# A nanobody against an AMP-activated protein kinase glycogen-binding domain-containing protein

Target sequence: MDKTNKQKNKRRKITFTLEDIEAKEVHLVGNFNDWNVGAHPMKNVGNGKWRKQLALPTGKYEYKFMVDGYWMVDPANEQTCPNCFGTYNSIVSLIV

Starting nanobody, numbered sequentially: EVQLVESGGGLVQPGGSLRLSCAASGRLFSNYVVGWFRQAPGQEREFVALILWGVSATDYSDSAKGRFTISRDNAKNTVYLQMNSLKPEDTGVYFCAAGYLSEQRYSYWGQGTQVTVSS

The two are predicted to dock like this:
């Protein structure tokens, strides 16, 4: 009997934070939402701080922020990779 | 299918300006990324600027920031690159490219337009 086996796709909470950004809109965009710019608007929590929490399975994810029509990598995350559009994406790895 | 045609290149003195156009013969949809690249003789092709068509979300290379502006005209199905304060280092063939953001690649490329910045 095996029901133990659910760690493989267990979702982990992760919070994305952007600080010191005065903006009207900030969106979190990445492979977790199929690069859909409208899927994950971030919450303005005051004082230029923006947040979005997701529950994701373990794995490697690429993402960027879109801030009032400008793309940017996550300034608090040193891990980046080149993308095929000629710019860079931020990377986060969620490990068990 | 999309075909892209660049125009607006030419010879200009340092400090001058040019506006490049990338006219699309097919429909550009909201999730299309349109980018500009350039290639100087003996150099690899390098990124200049991009725009996500539907929301006009942009990004620029370090060398383009503050001098170049990418924009779009929906009625003309055209993306522009306004290049100001041109330097000899900006000389090269400028290409536009387009592809779906969700596909994570450029699927279509133009043939290029020459920009020469020389006194």
């Amino acid at each position: 009997m095996d029901k133990t086996n659910k760690q493989k796709n267990k979702r982990r909470k992760i919070t994305f934070t952007l600080e010191d950004i005065e903006a009207k809109e900030v969106h979190l965009v990445g492979n977790f939402n199929d690069w859909n710019v409208g899927a994950h608007p971030m919450k303005n929590v005051g004082n230029g701080k923006w947040r979005k929490q997701l529950a994701l399975p373990t794995g490697k994810y690429e993402y960027k922020f879109m801030v009032d029509g400008y793309w940017m990598v996550d300034p608090a995350n040193e891990q980046t990779c080149p993308n095929c559009f000629g710019t860079y994406n931020s990377i986060v790895s969620l490990i068990v | 299918e999309v075909q892209l045609v660049e125009s607006g290149g030419g010879l200009v003195q340092p400090g001058g300006s040019l506006r490049l156009s990338c006219a699309a013969s097919g429909r550009l949809f909201s999730n299309y990324v349109v980018g500009w690249f350039r290639q100087a003789p003996g150099q690899e092709r390098e990124f200049v600027a991009l725009i996500l068509w539907g929301v006009s979300a942009t990004d620029y290379s370090d060398s383009a920031k503050g001098r170049f502006t990418i924009s779009r005209d929906n009625a003309k199905n055209t993306v522009y690159l306004q290049m100001n304060s041109l330097k000899p280092e900006d000389t090269g063939v400028y290409f536009c490219a387009a592809g779906y953001l969700s596909e994570q690649r450029y699927s279509y490329w133009g043939q290029g337009t020459q920009v020469t910045v020389s006194s």

Every structure and binding verdict here comes from computation, not from experiment.

## CDR3 and CDR2 against the target's aromatic residues

Is the binder mutation Y106R predicted to give a stronger binder, a weaker binder or no change?

Result: A much weaker binder. In CDR3, Tyr106 rests against target Phe85 and hydrogen-bonds to its backbone. The mutant has no reliable pose, perhaps because flexible, charged arginine cannot stand in for that ring.

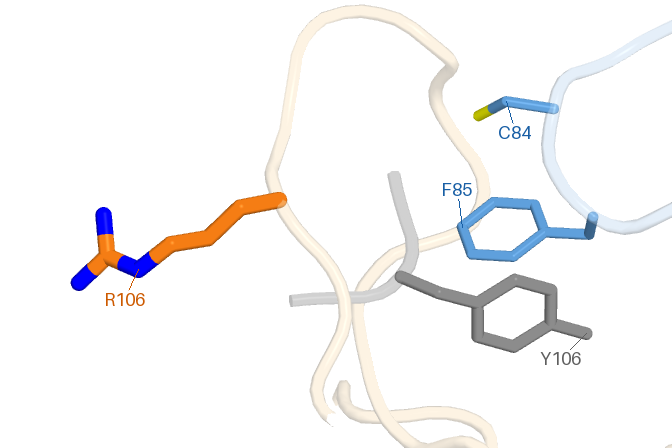
Y106R laid onto the earlier pose near Cys84 and Phe85, with the old side chain gray, the new one orange and target residues blue. Only one of the repeated predictions is pictured each time, with dashes for its possible hydrogen bonds; only those that persist from model to model count as bonds in the text.

Would Q104Y be expected to strengthen the binder's grip?

Result: No, it weakens the predicted grip. Gln104, also in CDR3, lies against target Trp35. Aromatic rings can stack, but this mutant's placement is uncertain, and tyrosine may be too bulky here.

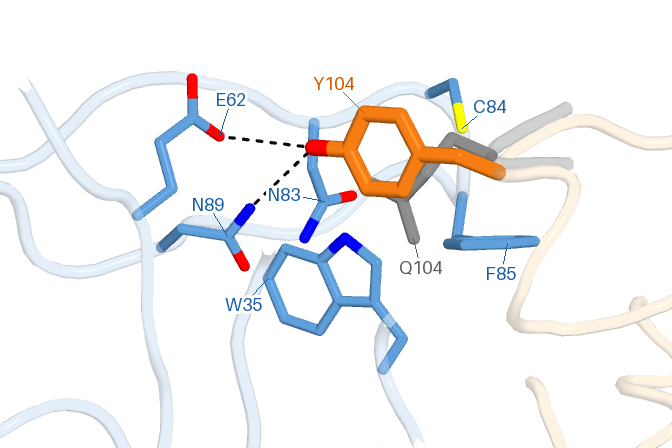
Q104Y beside target Trp35, Asn83 and Phe85.

Suppose A57L were present. Would the modelled binder become poorer?

Result: Yes, far poorer. Ala57 in CDR2 nestles among target Met66, Gly69 and Trp71. No convincing complex emerges with leucine, suggesting there is room for little more than a methyl group.

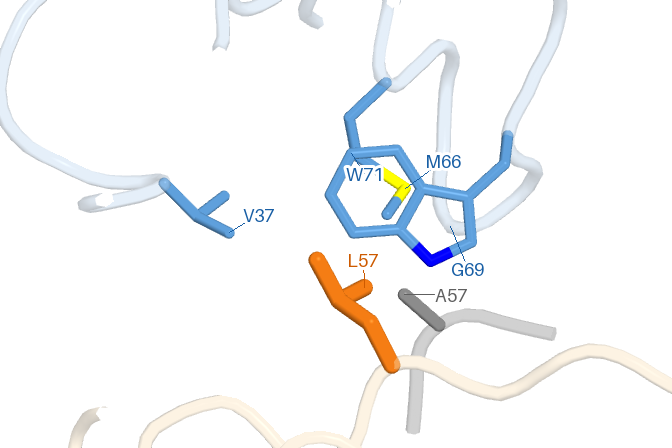
A57L among target Met66, Gly69 and Trp71.

Is the L101Y mutant predicted to bind worse?

Result: Yes, much worse. Leu101 in CDR3 touches target Trp35, Trp71 and Phe85, a greasy setting well suited to leucine. The mutant cannot be placed with confidence, possibly because tyrosine is longer, stiffer and polar at its tip.

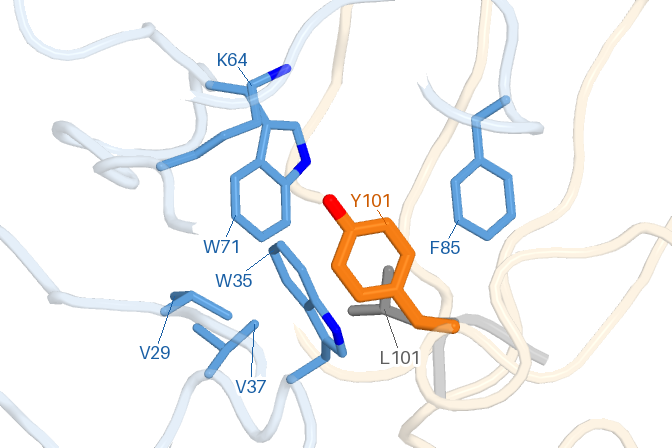
L101Y with target Trp35, Trp71 and Phe85.

Does Q104W leave predicted binding better or worse than the running best?

Result: Worse. Glutamine's contact with target Trp35 gives way to an uncertain pose, as it does with tyrosine. A large ring seems to offer nothing here.

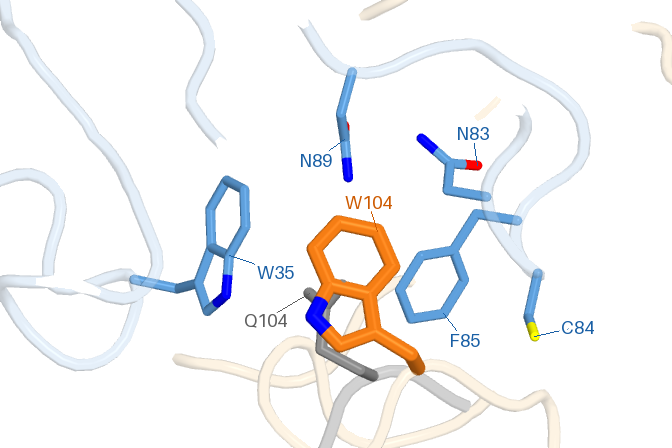
Q104W near target Trp35, Cys84 and Phe85.

Would the Q104R mutant be expected to outcompete the running best?

Result: No, plausibly it would lose. Arginine often lies well against tryptophan, yet no dependable arrangement replaces Gln104's contact with target Trp35. Like the rings, it may simply be too large.

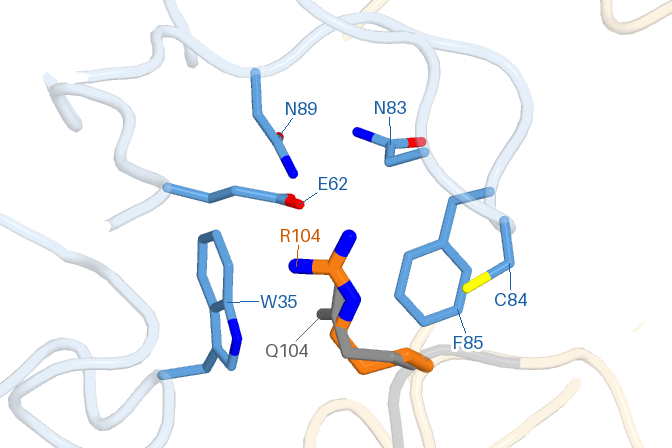
Q104R near target Trp35, Glu62 and Phe85.

Where does A57N fall in the predictions: stronger, weaker or unchanged?

Result: Far weaker. The snug fit of Ala57 against target Met66, Gly69 and Trp71 yields to an unresolved pose. Polar asparagine and greasy leucine both fare badly, which points to size as the likely problem.

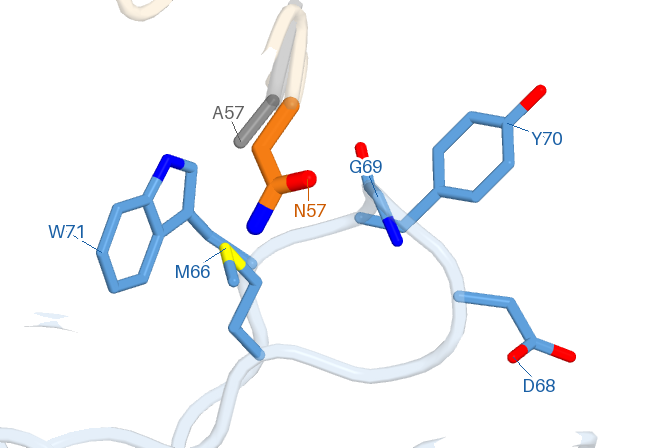
A57N laid onto the earlier pose near target Met66, Gly69 and Trp71.

## Around the target's Phe85

Would Y106F tighten the predicted grip?

Result: No, it weakens it greatly. Phenylalanine keeps the ring that meets target Phe85 and drops only the hydroxyl, yet the pose becomes unreliable. Tyr106's hydrogen bond to the Phe85 backbone therefore appears important.

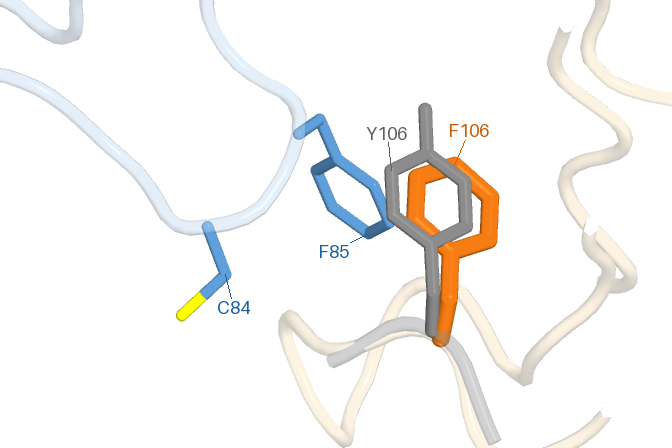
Y106F beside target Cys84 and Phe85.

Suppose the binder carried Y100E. Would it be predicted to bind more poorly?

Result: No, far better, and Y100E joins the running best. Tyr100 in CDR3 only grazes target Phe85, and glutamate does the same, so the contacts do not explain the gain. An effect on the loop's shape or charge is possible.

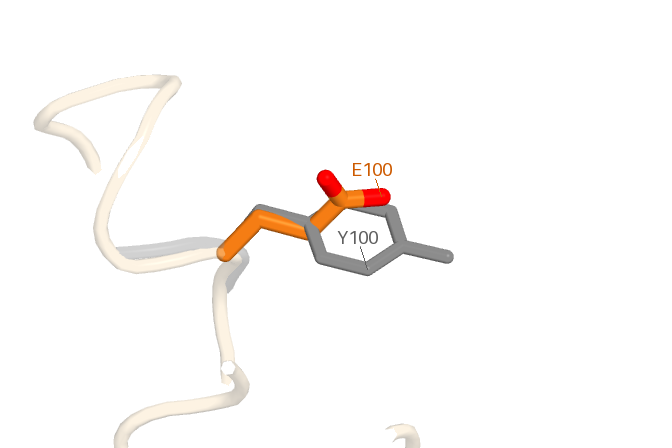
Y100E, with no target residue close enough to draw.

Is the Q104M/Y106I mutant expected to bind worse?

Result: Yes, much worse. Met104 keeps the contact with target Trp35 and adds Asn83 and Phe85. Ile106 meets Cys84 and Phe85 but lacks tyrosine's hydrogen bond. The binder's framework Phe37 now reaches target Phe85, while binder Leu101 loses it. Extra nonpolar contact apparently cannot offset these losses, though neither mutation can be blamed alone.

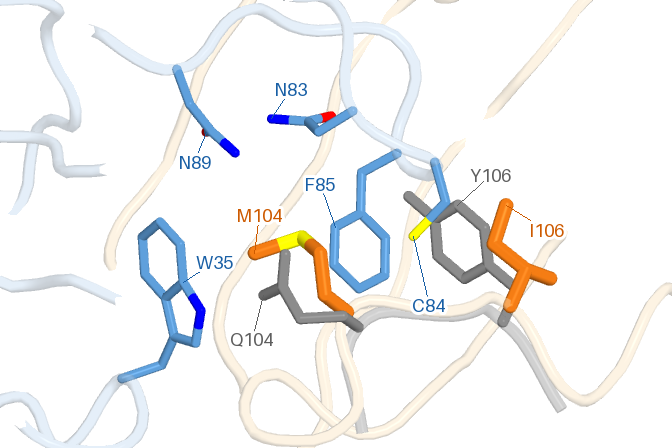
Q104M/Y106I with target Trp35, Asn83, Cys84 and Phe85.

## The Trp71 surface and the interface margins

Does L52E make for better or worse modelled binding than the running best?

Result: Far worse. Leu52 in CDR2 covers target Val37 and Trp71. With glutamate no trustworthy pose is found, probably because burying a charge against these nonpolar side chains is costly.

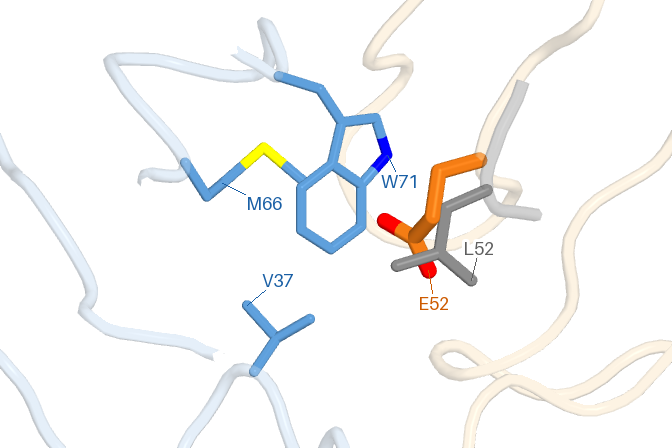
L52E near target Val37, Met66 and Trp71.

Would L50F/L101P be predicted to outcompete the running best?

Result: No, it would plausibly lose by a wide margin. Leu50 in CDR2 brushes target Trp71, Phe85 and Thr87, while Leu101 sits against Trp35, Trp71 and Phe85. The mutant's position is uncertain. Phenylalanine could crowd the interface, or proline could distort CDR3.

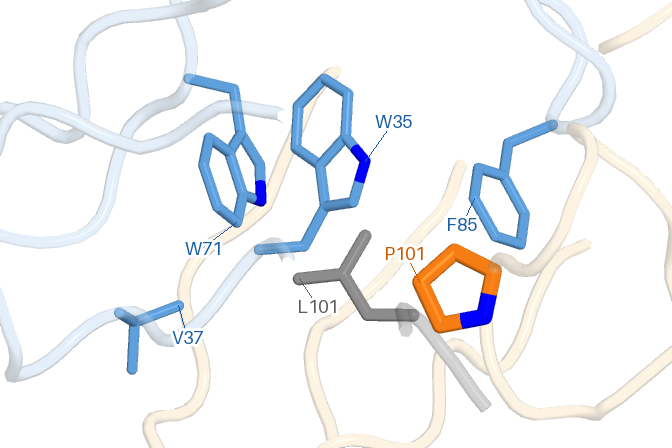
L101P laid onto the earlier pose with target Trp35, Trp71 and Phe85.

Does L50Q/S102G belong with the predicted stronger binders, the weaker ones or the unchanged?

Result: The weaker ones, by far. Leu50 lightly meets the target's Trp71 surface, and Ser102 in CDR3 skims target Asp34 and Trp35. The mutant has no clear pose. Glutamine brings polarity to a greasy spot and glycine loosens the loop, so either might be responsible.

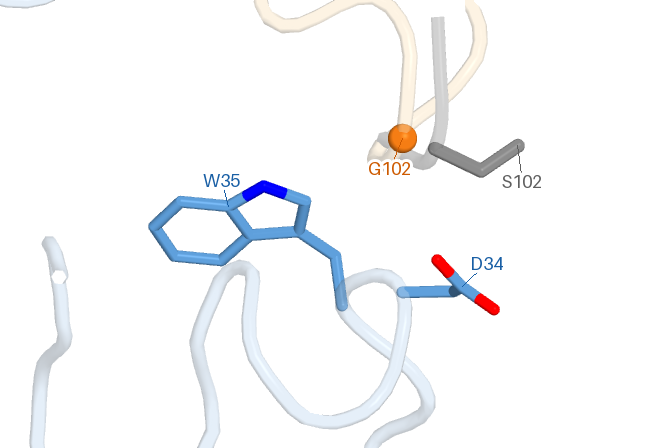
S102G laid onto the earlier pose beside target Asp34 and Trp35.

Would F29S/E103G strengthen the computed grip?

Result: Yes, it does, and both mutations are carried forward. Neither position 29 in CDR1 nor 103 in CDR3 keeps a lasting contact with the target, before or after. The contacts leave the gain unexplained, and the credit cannot be divided.

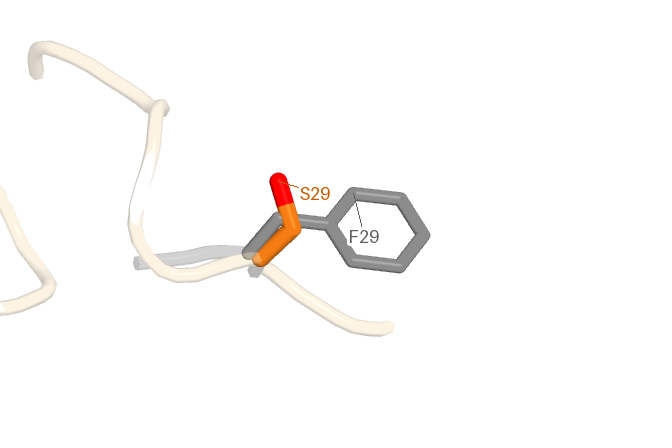
F29S, with no target residue near enough to show.

Suppose L50P/Y106G were present. Would the predicted binder be poorer?

Result: Yes, far poorer, with no settled pose. Glycine removes the tyrosine that lies against target Cys84 and Phe85 and bonds to the Phe85 backbone. Proline replaces a leucine bordering target Trp71 and may also disturb the binder's fold. Their separate effects are unknown.

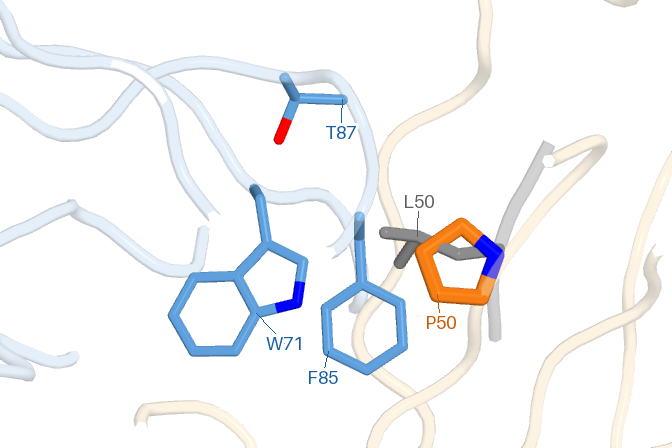
L50P near target Trp71, Phe85 and Thr87.

## The target's Trp35 loop and the strand at Tyr70

Is the Q104G mutant predicted to bind worse?

Result: Yes, much worse. Glycine gives up the contact with target Trp35 and only brushes Cys84 and Phe85. Since larger residues also lose, position 104 seems to need a medium-sized side chain.

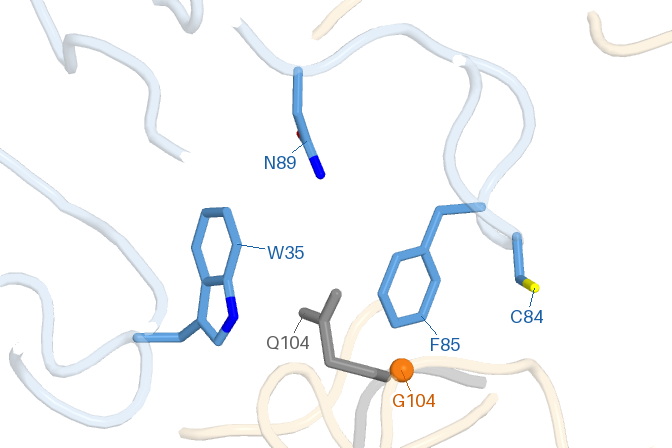
Q104G with target Trp35, Cys84 and Phe85.

Does G99L/S102M leave expected binding better or worse than the running best?

Result: Far worse. In CDR3, Gly99 just reaches target Phe85, and Ser102 skims Asp34 and Trp35. With both enlarged, the complex is no longer well defined. Crowding at either position is a plausible cause.

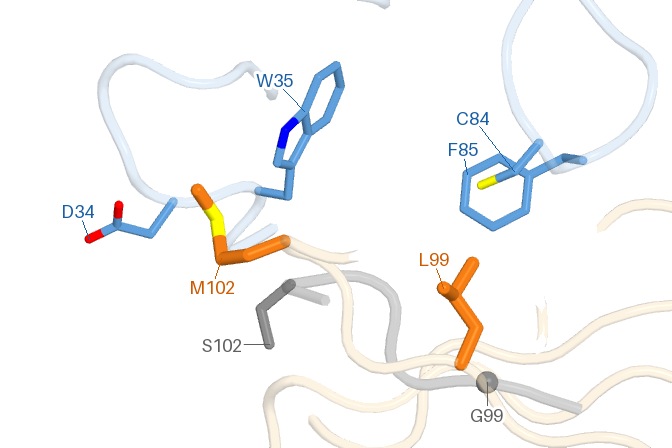
G99L/S102M near target Asp34, Trp35, Cys84 and Phe85.

Would the T58V mutant be expected to outcompete the running best?

Result: Yes, plausibly it would, and T58V is kept. The backbone of Thr58 in CDR2 hydrogen-bonds to the backbones of target Gly69 and Trp71. Valine preserves this pairing and adds contact with Tyr70. It has threonine's branched shape with a methyl in place of the hydroxyl, which probably suits the neighbouring ring better.

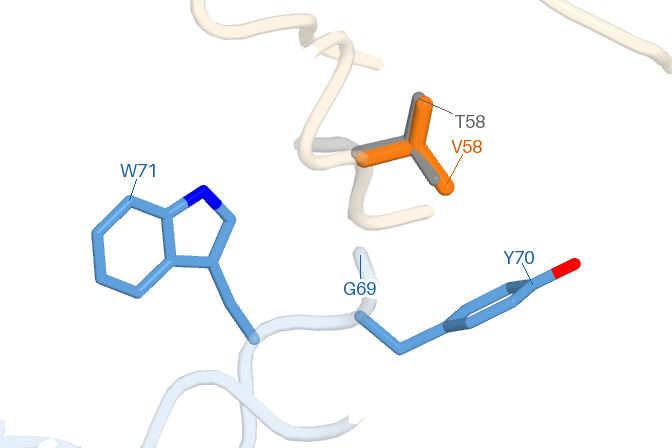
T58V alongside target Gly69, Tyr70 and Trp71.

Is S102I predicted to make a stronger binder, a weaker binder or no difference?

Result: A weaker binder. Ser102 lightly touches target Asp34 and Trp35, whereas isoleucine grazes only Asp34, and binder Leu52 loses its contact with target Val37. A bulky, greasy group beside an acidic residue may shift the fit.

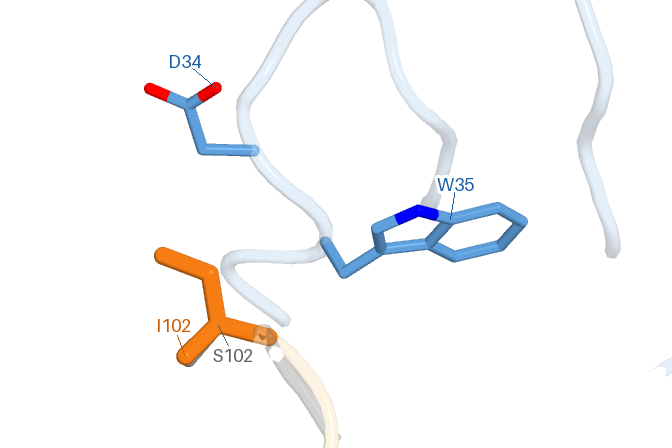
S102I beside target Asp34 and Trp35.

## What this target wants

The best design overall carries F29S/T58V/Y100E/E103G. It has a confidently modelled interface and is predicted to bind far better than the start.

Final sequence: EVQLVESGGGLVQPGGSLRLSCAASGRLSSNYVVGWFRQAPGQEREFVALILWGVSAVDYSDSAKGRFTISRDNAKNTVYLQMNSLKPEDTGVYFCAAGELSGQRYSYWGQGTQVTVSS

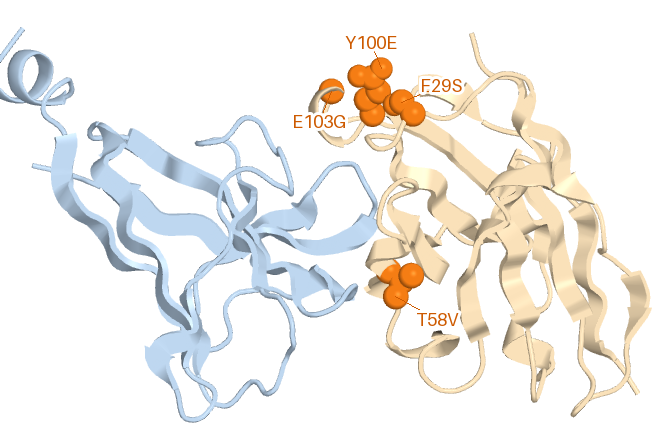
The final complex, with the target pale blue, the binder pale orange and side chains that differ from the start as orange spheres.

The predictions favor a close, mostly nonpolar fit around the target's Trp35, Trp71 and Phe85. In CDR3, that means leucine at 101 to span those rings, medium-sized glutamine at 104 against Trp35, and tyrosine at 106, hydroxyl included, for Phe85 and its backbone.

In CDR2, they favor leucine at 52, tiny alanine at 57, and valine at 58, which pairs with the target's backbone while touching Tyr70. Other binder contacts go untested: Asp59 forms a salt bridge with target Lys64, Val33 meets Phe85, Val55 meets Met66, and framework Phe37 and Phe47 cover Gly86.

Glutamate at 100 and the combination of Ser29 and Gly103 are also favored, for reasons the contacts do not reveal. The predictions argue against a larger residue at 57, glutamate at 52, tyrosine at 101, isoleucine at 102, either bulk or glycine at 104, and replacing Tyr106.